The binder covered a largely helical face of a STAS domain-containing protein from Thiopseudomonas alkaliphila, where nonpolar side chains lay among polar ones and short stretches of loop.

Target sequence: MAAAEINLQNQQLSLRGVLDYSTAPALLRQGKALIASAEGATLEINCTEVSKSSSVGLALVLAFMREGLRGNKQLSIVGLPKDMQQIAEVCQLLPLLAATTK

Starting binder, a 76-residue minibinder: EDFEEAFEKLLDQVGDNESLRKRARKIFKRIKKYIEEEEKEGDEDEEERRERREAFLTLFANVLFFWVKYDERREN

This is the structural model for those sequences.
């Protein structure tokens, strides 16, 4: 059973499952590769199927955002987990994330 | 203390911007407190704790990256 997965379809990068220290290294490598190969001027990061997250989850999302910015993509985030929102508030990054989430 | 050594190295990348260094120190303390609360809720072995610390430092490096970019846009 896969604890976490990442897929790119139709300019949407979808995260699924548990985002923690054990799942993050593979997700980071896969996600950066997917973003680098992604076509189009937009990238949507979909977190609606993330079941559990921590500070590691926010680190992943920020890294993906940096990759998208490097490629001049317009970013959006849907379904940002409440755990990640709490950490973003602590990091004083809520204004940045609010601009990219619904 | 290992956290503080890693933090000091990251803070060197900010340079002599006193205002930004002060904000980074505040954020570091808040994030450290949050991570300590995460650790208390679970029984972790030493390897898991080390991995969590490395992930935290990666998070903090990304936070500083966006803070530097954001501060430069304020033109101060």
């Amino acid at each position: 059973m896969a604890a976490a997965e990442i897929n790119l379809q139709n300019q949407q990068l979808s995260l699924r499952g548990v985002l923690d220290y054990s799942t993050a290294p593979a997700l980071l490598r896969q996600g950066k590769a997917l973003i680098a190969s992604a076509e189009g001027a937009t990238l949507e990061i979909n977190c609606t199927e993330v079941s559990k997250s921590s500070s590691v989850g926010l680190a992943l999302v920020l890294a993906f955002m940096r990759e998208g910015l490097r490629g001049n993509k317009q970013l959006s985030i849907v379904g940002l987990p409440k755990d990640m929102q709490q950490i973003a508030e602590v990091c004083q990054l809520l204004p940045l994330l609010a601009a990219t989430t619904k | 203390e290992d956290f503080e050594e890693a933090f000091e190295k990251l803070l060197d990348q900010v340079g002599d911007n006193e205002s930004l260094r002060k904000r980074a120190r505040k954020i570091f303390k808040r994030i450290k407190k949050y991570i300590e609360e995460e650790e208390k809720e679970g029984d972790e072995d030493e390897e898991e704790r080390r991995e969590r610390r490395e992930a935290f430092l990666t998070l903090f490096a990304n936070v500083l990256f966006f803070w530097v970019k954001y501060d430069e846009r304020r033109e101060n």

Its second and third helices faced the target. All structures and effects described here came from computational prediction, and none was measured. Each mutant was built on and compared with the template, the best design up to that point. Mutated residues always belong to the binder.

## Mutant 1

Tyr34→Phe/Glu38→Asp altered helix 2, where Tyr34 lay against target Ile87 and Glu38 hydrogen-bonded to the backbone of target Ser55. The mutant was predicted to bind less strongly than the template. It could not be placed reliably on the target, but losing a hydroxyl and shortening the acid may have limited the helix's polar reach.

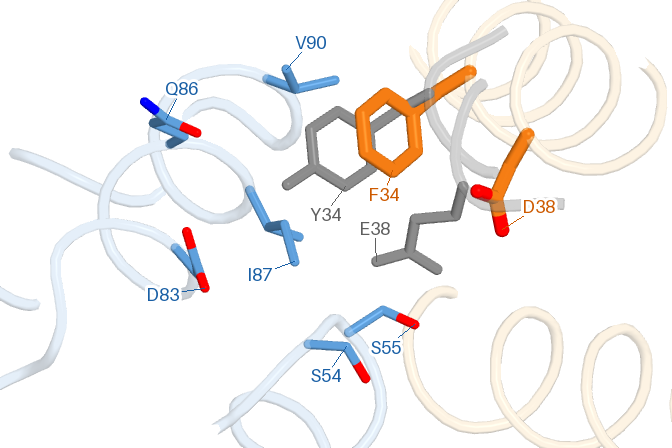
Tyr34→Phe/Glu38→Asp near target Ser55 and Ile87, with old side chains gray, new ones orange and target residues blue. Throughout, dashed lines are the polar contacts of just the one model drawn; the discussion ignores those that don't recur across predictions.

## Mutant 2

Glu48→Tyr/Leu59→Gly changed two helix 3 residues: Glu48 had no lasting partner, while Leu59 rested on target Leu58 and Ala59. Predicted affinity was severely compromised. No dependable pose emerged; glycine probably both emptied a nonpolar contact and loosened the helix.

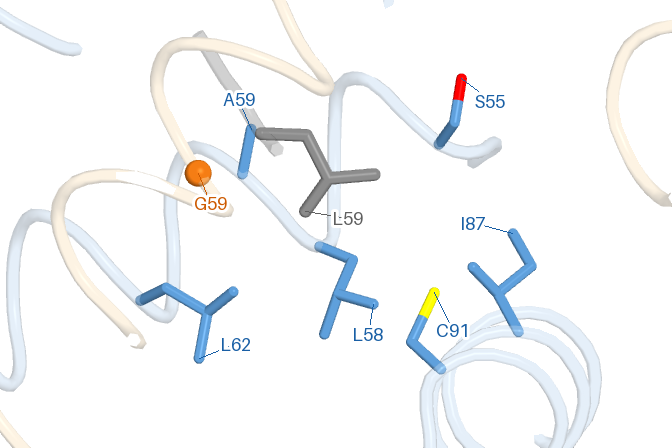
Leu59→Gly beside target Leu58 and Ala59.

## Mutant 3

In Arg23→Leu/Phe65→Trp, the old arginine grazed target Gln92 and the phenylalanine lay along target Arg66. The computed verdict was a large loss. The pose was uncertain, but the bulkier ring may have fitted poorly against that arginine.

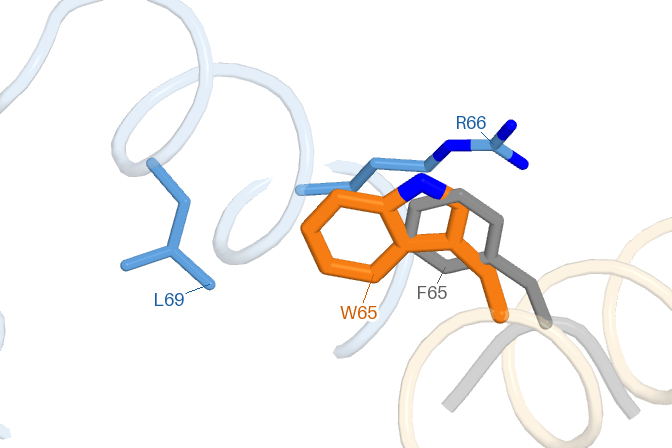
Phe65→Trp with target Arg66 and Leu69.

## Mutant 4

Ile35→Ser/Glu51→Met/Phe65→Glu replaced residues that brushed target Ser55 and Tyr21, respectively, along with the ring on target Arg66. With these in place, the target was predicted to be engaged far worse. No reliable pose was found. Glutamate could in principle pair with arginine, but perhaps could not replace a flat packing surface.

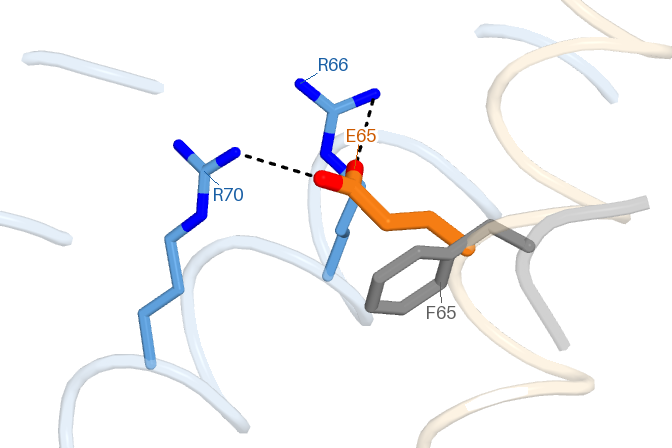
Phe65→Glu with target Arg66 and Arg70.

## Mutant 5

Arg30→Glu/Glu48→Asp/Leu59→Met involved a residue skimming target Val90 and Gln92, one without a steady partner, and the leucine on target Leu58 and Ala59. Binding was predicted to be weaker than the template's. The placement was doubtful; either the charge reversal or the more flexible methionine might have been responsible.

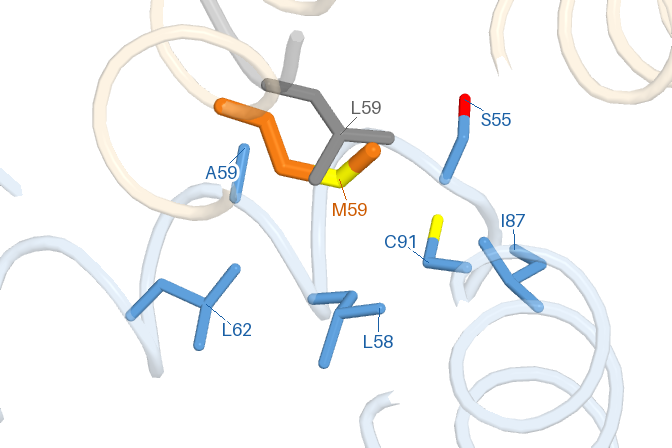
Leu59→Met among target Leu58, Ala59 and Ile87.

## Mutant 6

Arg23→Tyr/Ala55→Lys/Leu59→Gln changed the light touch on target Gln92, the alanine against target Val56, and the leucine on target Leu58 and Ala59. Modelled affinity was compromised. The new contacts could not be trusted, but a charge and an amide plausibly suited this nonpolar patch poorly.

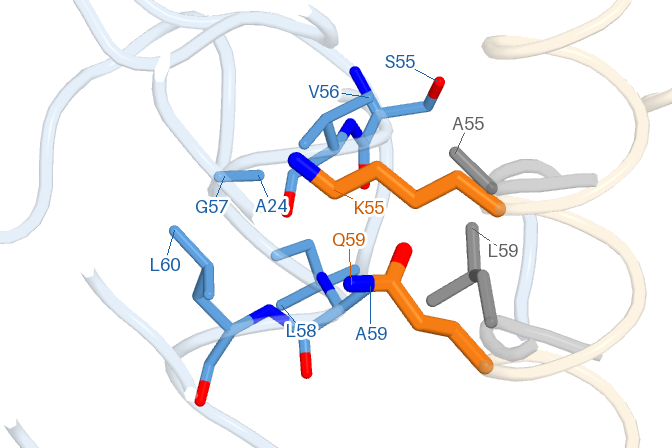
Leu59→Gln and Ala55→Lys, laid onto the template's pose, near target Val56, Leu58 and Ala59.

## Mutant 7

Glu48→Phe/Phe65→Glu placed a ring at a position with no steady contact and removed the one on target Arg66. The prediction was a heavy loss, with no credible pose. All three mutants lacking Phe65 had fallen sharply, suggesting that it mattered, although it was never changed alone.

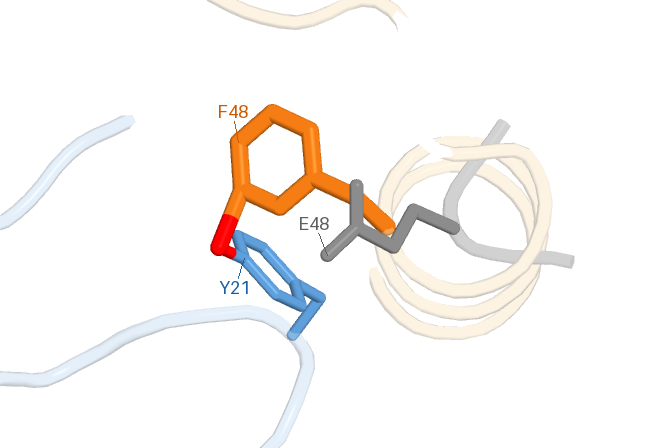
Glu48→Phe near target Tyr21.

## Mutant 8

Ile27→Val/Leu59→Val/Val63→Pro altered three packing residues: Ile27 met target Cys91 and Gln92, Leu59 met target Leu58 and Ala59, and Val63 met target Cys91 and Leu93. The target was predicted to be engaged worse than by the template. The pose was unresolved. Shorter side chains may have left gaps, and proline, lacking a backbone NH, probably disturbed helix 3.

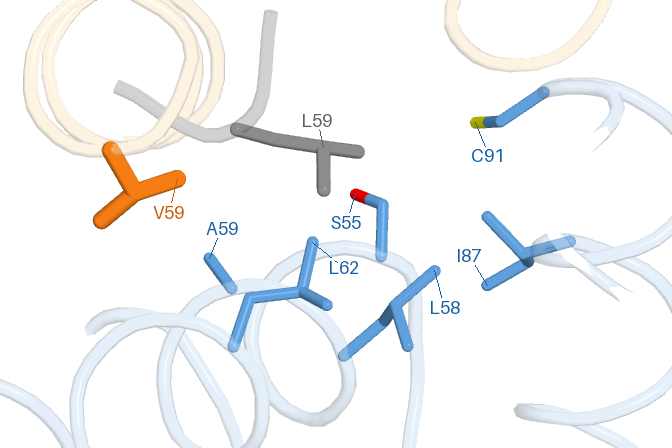
Leu59→Val, laid onto the template's pose, beside target Leu58 and Ala59.

## Mutant 9

Tyr34→Val/Glu38→Phe/Trp67→Arg replaced the ring on target Ile87, the acid bonded to target Ser55, and a tryptophan that touched target Leu93 and bonded to the target's Cys91 backbone. The mutant was predicted to bind far less strongly. No pose was convincing; disturbing packing and hydrogen bonds on both helices was probably too much.

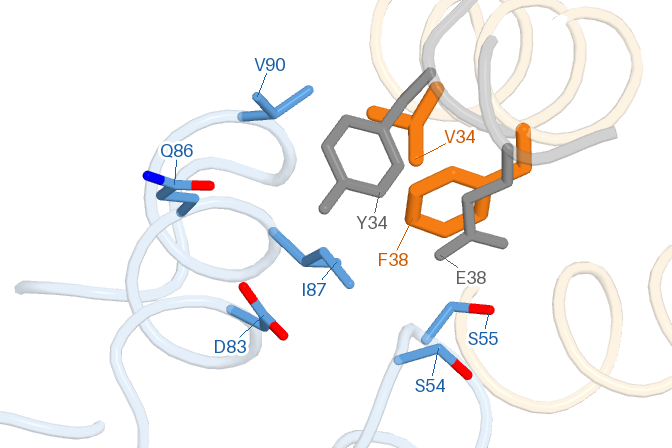
Glu38→Phe and Tyr34→Val near target Ser55 and Ile87.

## Mutant 10

Ala55→Trp/Val63→Thr changed the alanine on target Val56 and the valine on target Cys91 and Leu93. Predicted affinity improved, and this mutant became the template.

Trp55 spread across target Tyr21, Ala24, Pro25, Leu28, Val56, Ala59 and Leu60. Thr63, similar in shape to valine, kept the same partners, while binder Leu59 also reached target Ile87 and Cys91. The indole's cover of a nonpolar surface that alanine had left open was the likeliest reason, though the mutations were not separated.

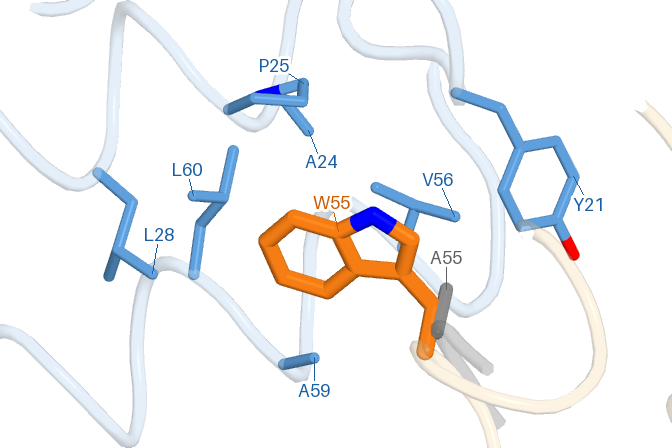
Ala55→Trp among target Tyr21, Pro25, Leu28 and Val56.

## Mutant 11

Next came Arg23→Lys/Thr58→Phe/Trp67→His. In the new template, Arg23 hydrogen-bonded to target Gln92, Thr58 scarcely reached target Ala59, and Trp67 lay on target Gln92 while bonding to the target's Cys91 backbone. The computed verdict was a gain, and all three were carried forward.

Phe58 settled against target Leu28, Ala59 and Ala63. His67 bonded to the backbone of target Cys91 and Gln92 and also touched target Leu93, whereas Lys23 only brushed target Gln92. Binder Arg30 gained bonds to the backbone of target Glu89 and Val90, and binder Asn62 lost one to that of target Ala59. Wider nonpolar cover and added backbone bonds probably outweighed the losses.

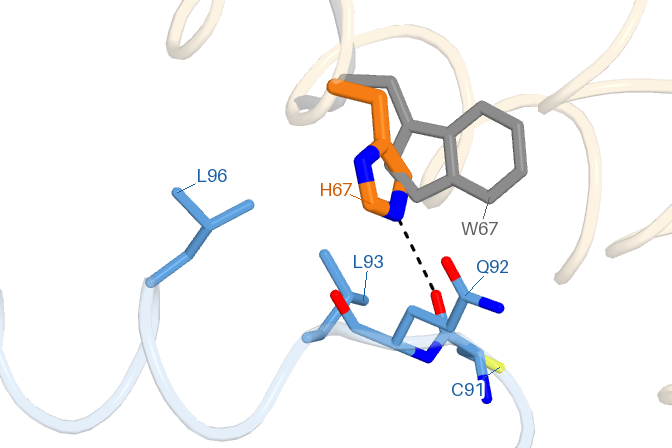
Trp67→His beside target Cys91, Gln92 and Leu93.

## Mutant 12

Tyr34→His/Leu59→Trp replaced the tyrosine on target Ile87 and Val90 and the leucine among target Leu58, Ala59, Ile87 and Cys91. The target was predicted to be engaged less well. His34 only skimmed its neighbours, and Trp59 met target Ser55 but no longer target Leu58. One ring may have been too small and the other too large.

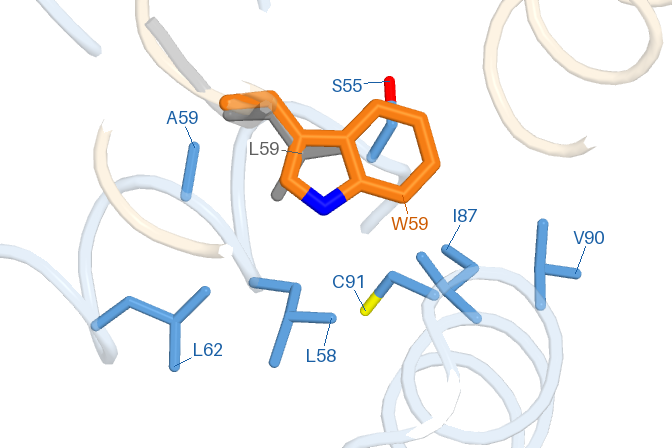
Leu59→Trp among target Ser55, Leu58, Ile87 and Cys91.

## Mutant 13

In Phe56→Val/Tyr70→Glu, the phenylalanine had no steady target partner and the tyrosine rested on target Leu96. The mutant was predicted to bind more strongly and became the template.

Neither new residue held a lasting contact. Elsewhere, binder Tyr34 gained a hydrogen bond to target Gln86, and binder Glu39 took over from Glu38 in bonding to the side chain and backbone of target Ser55. A small shift in helix packing may have helped, but the mutated residues' own contacts did not explain the gain.

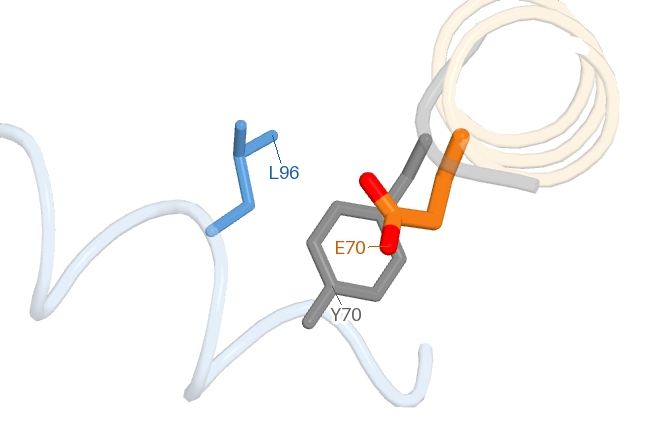
Tyr70→Glu near target Leu96.

## Mutant 14

Ile27→Met/Leu59→Tyr changed the isoleucine on target Cys91 and Gln92 and the leucine among target Leu58, Ala59, Ile87 and Cys91. Predicted affinity was badly compromised. Met27 kept only target Cys91, while Tyr59 added target Leu62. Binder Arg30 lost its backbone bonds, and Glu38 displaced Glu39 at the target's Ser55 backbone. The larger ring may have pushed helix 2 out of position.

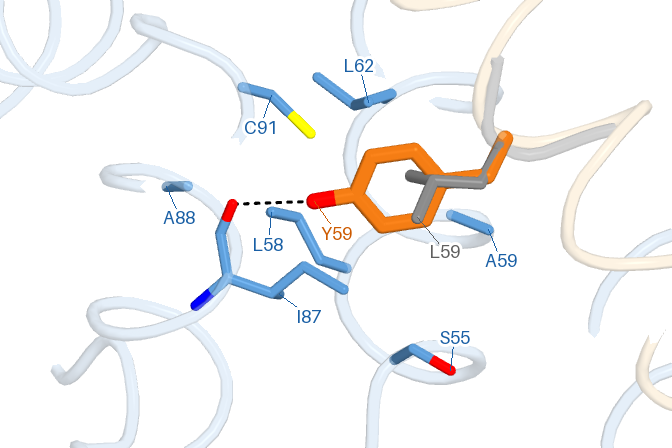
Leu59→Tyr among target Leu58, Leu62, Ile87 and Cys91.

## Mutant 15

Glu44→Phe/Arg49→Lys altered a loop residue and a helix 3 residue, neither in steady contact with the target. The modelled verdict was a loss. Both new residues stayed clear too. Binder Glu48 gained a bond to target Tyr21, but binder Tyr34 and Glu39 lost theirs to target Gln86 and Ser55, so any effect was presumably indirect.

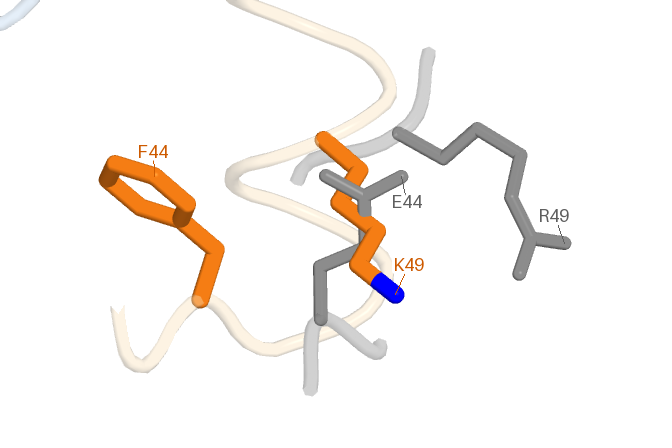
Glu44→Phe and Arg49→Lys, with no target residue close enough to draw.

## Mutant 16

Before Arg30→Lys/Asn62→Ala, Arg30 bonded to the backbone of target Glu89 and Val90, while Asn62 lay on target Leu62, Ala63 and Arg66 and bonded to the last. With the pair in place, predicted engagement was worse. Lys30 merely grazed target Val90, Ala62 kept only target Leu62, and binder Glu38 replaced Glu39 at target Ser55. Lysine probably could not reproduce arginine's forked bonding, and alanine's side chain offered no hydrogen bond.

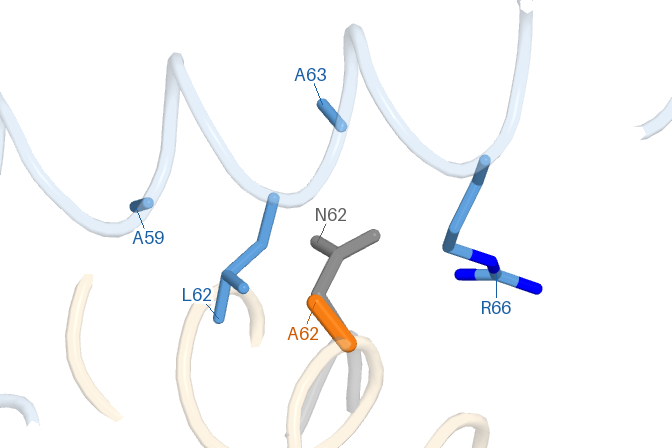
Asn62→Ala beside target Leu62, Ala63 and Arg66.

## Mutant 17

Arg30→Tyr/Glu39→Leu replaced the arginine bonded to the backbone of target Glu89 and Val90, and the glutamate that touched target Ser54 and bonded to target Ser55. Binding was predicted to weaken. Tyr30 lay on target Val90 and Leu39 on target Tyr21, neither forming a hydrogen bond. Binder Glu38 gained one to target Tyr21, but Tyr34 lost its bond to target Gln86. Packing apparently did not compensate for the lost polar contacts.

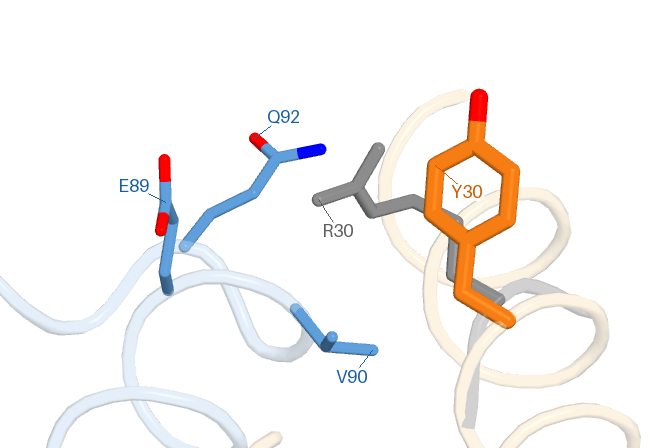
Arg30→Tyr near target Glu89, Val90 and Gln92.

## Mutant 18

Ile31→Leu/Arg49→Lys/Arg52→His changed residues that touched target Cys91, nothing steadily, and target Tyr21, respectively. Predicted affinity was compromised. Leu31 added target Val90, His52 left target Tyr21 to bond with target Ser55, and Lys49 remained without a partner. Binder Arg30 lost its backbone bonds and Tyr34 its bond to target Gln86, perhaps because leucine's different branching nudged helix 2.

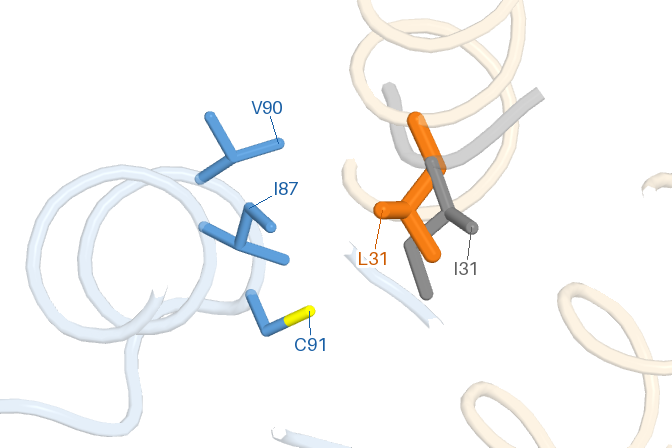
Ile31→Leu beside target Ile87, Val90 and Cys91.

## What the predictions favored

The best design was mutant 13, which had a confidently modelled interface and was predicted to bind far better than the start. It carried Arg23→Lys/Ala55→Trp/Phe56→Val/Thr58→Phe/Val63→Thr/Trp67→His/Tyr70→Glu.

Final sequence: EDFEEAFEKLLDQVGDNESLRKKARKIFKRIKKYIEEEEKEGDEDEEERRERREWVLFLFANTLFFHVKEDERREN

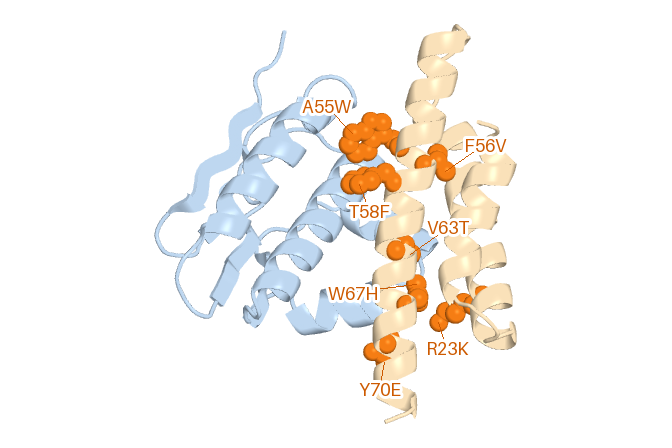
The final complex, with the target pale blue, the binder pale orange and side chains that differ from the start as orange spheres.

Because mutations always came in groups, preferences at single positions remained inferences. The predictions favored large aromatics at binder positions 55 and 58, covering the target's nonpolar surface around Pro25, Leu28, Val56 and Ala59. At neighbouring position 59 they favored leucine, since every mutant with a smaller, larger, more flexible or more polar residue there fared worse. Binder Ile27, Ile31 and Thr63 fitted around target Cys91, and Phe65 lay on target Arg66. Binder Phe66, never varied, covered target Leu62, Met65, Arg66, Leu69 and Leu96.

Around this packing, the predictions favored well-placed hydrogen bonds: binder Arg30 and His67 to the target backbone from Glu89 to Gln92, Tyr34 to target Gln86, Glu39 to target Ser55, and Asn62 to target Arg66. They argued against glycine or proline within helix 3, lysine at binder position 55, replacing Leu59 or Phe65, and trading those hydrogen bonds for nonpolar contact alone.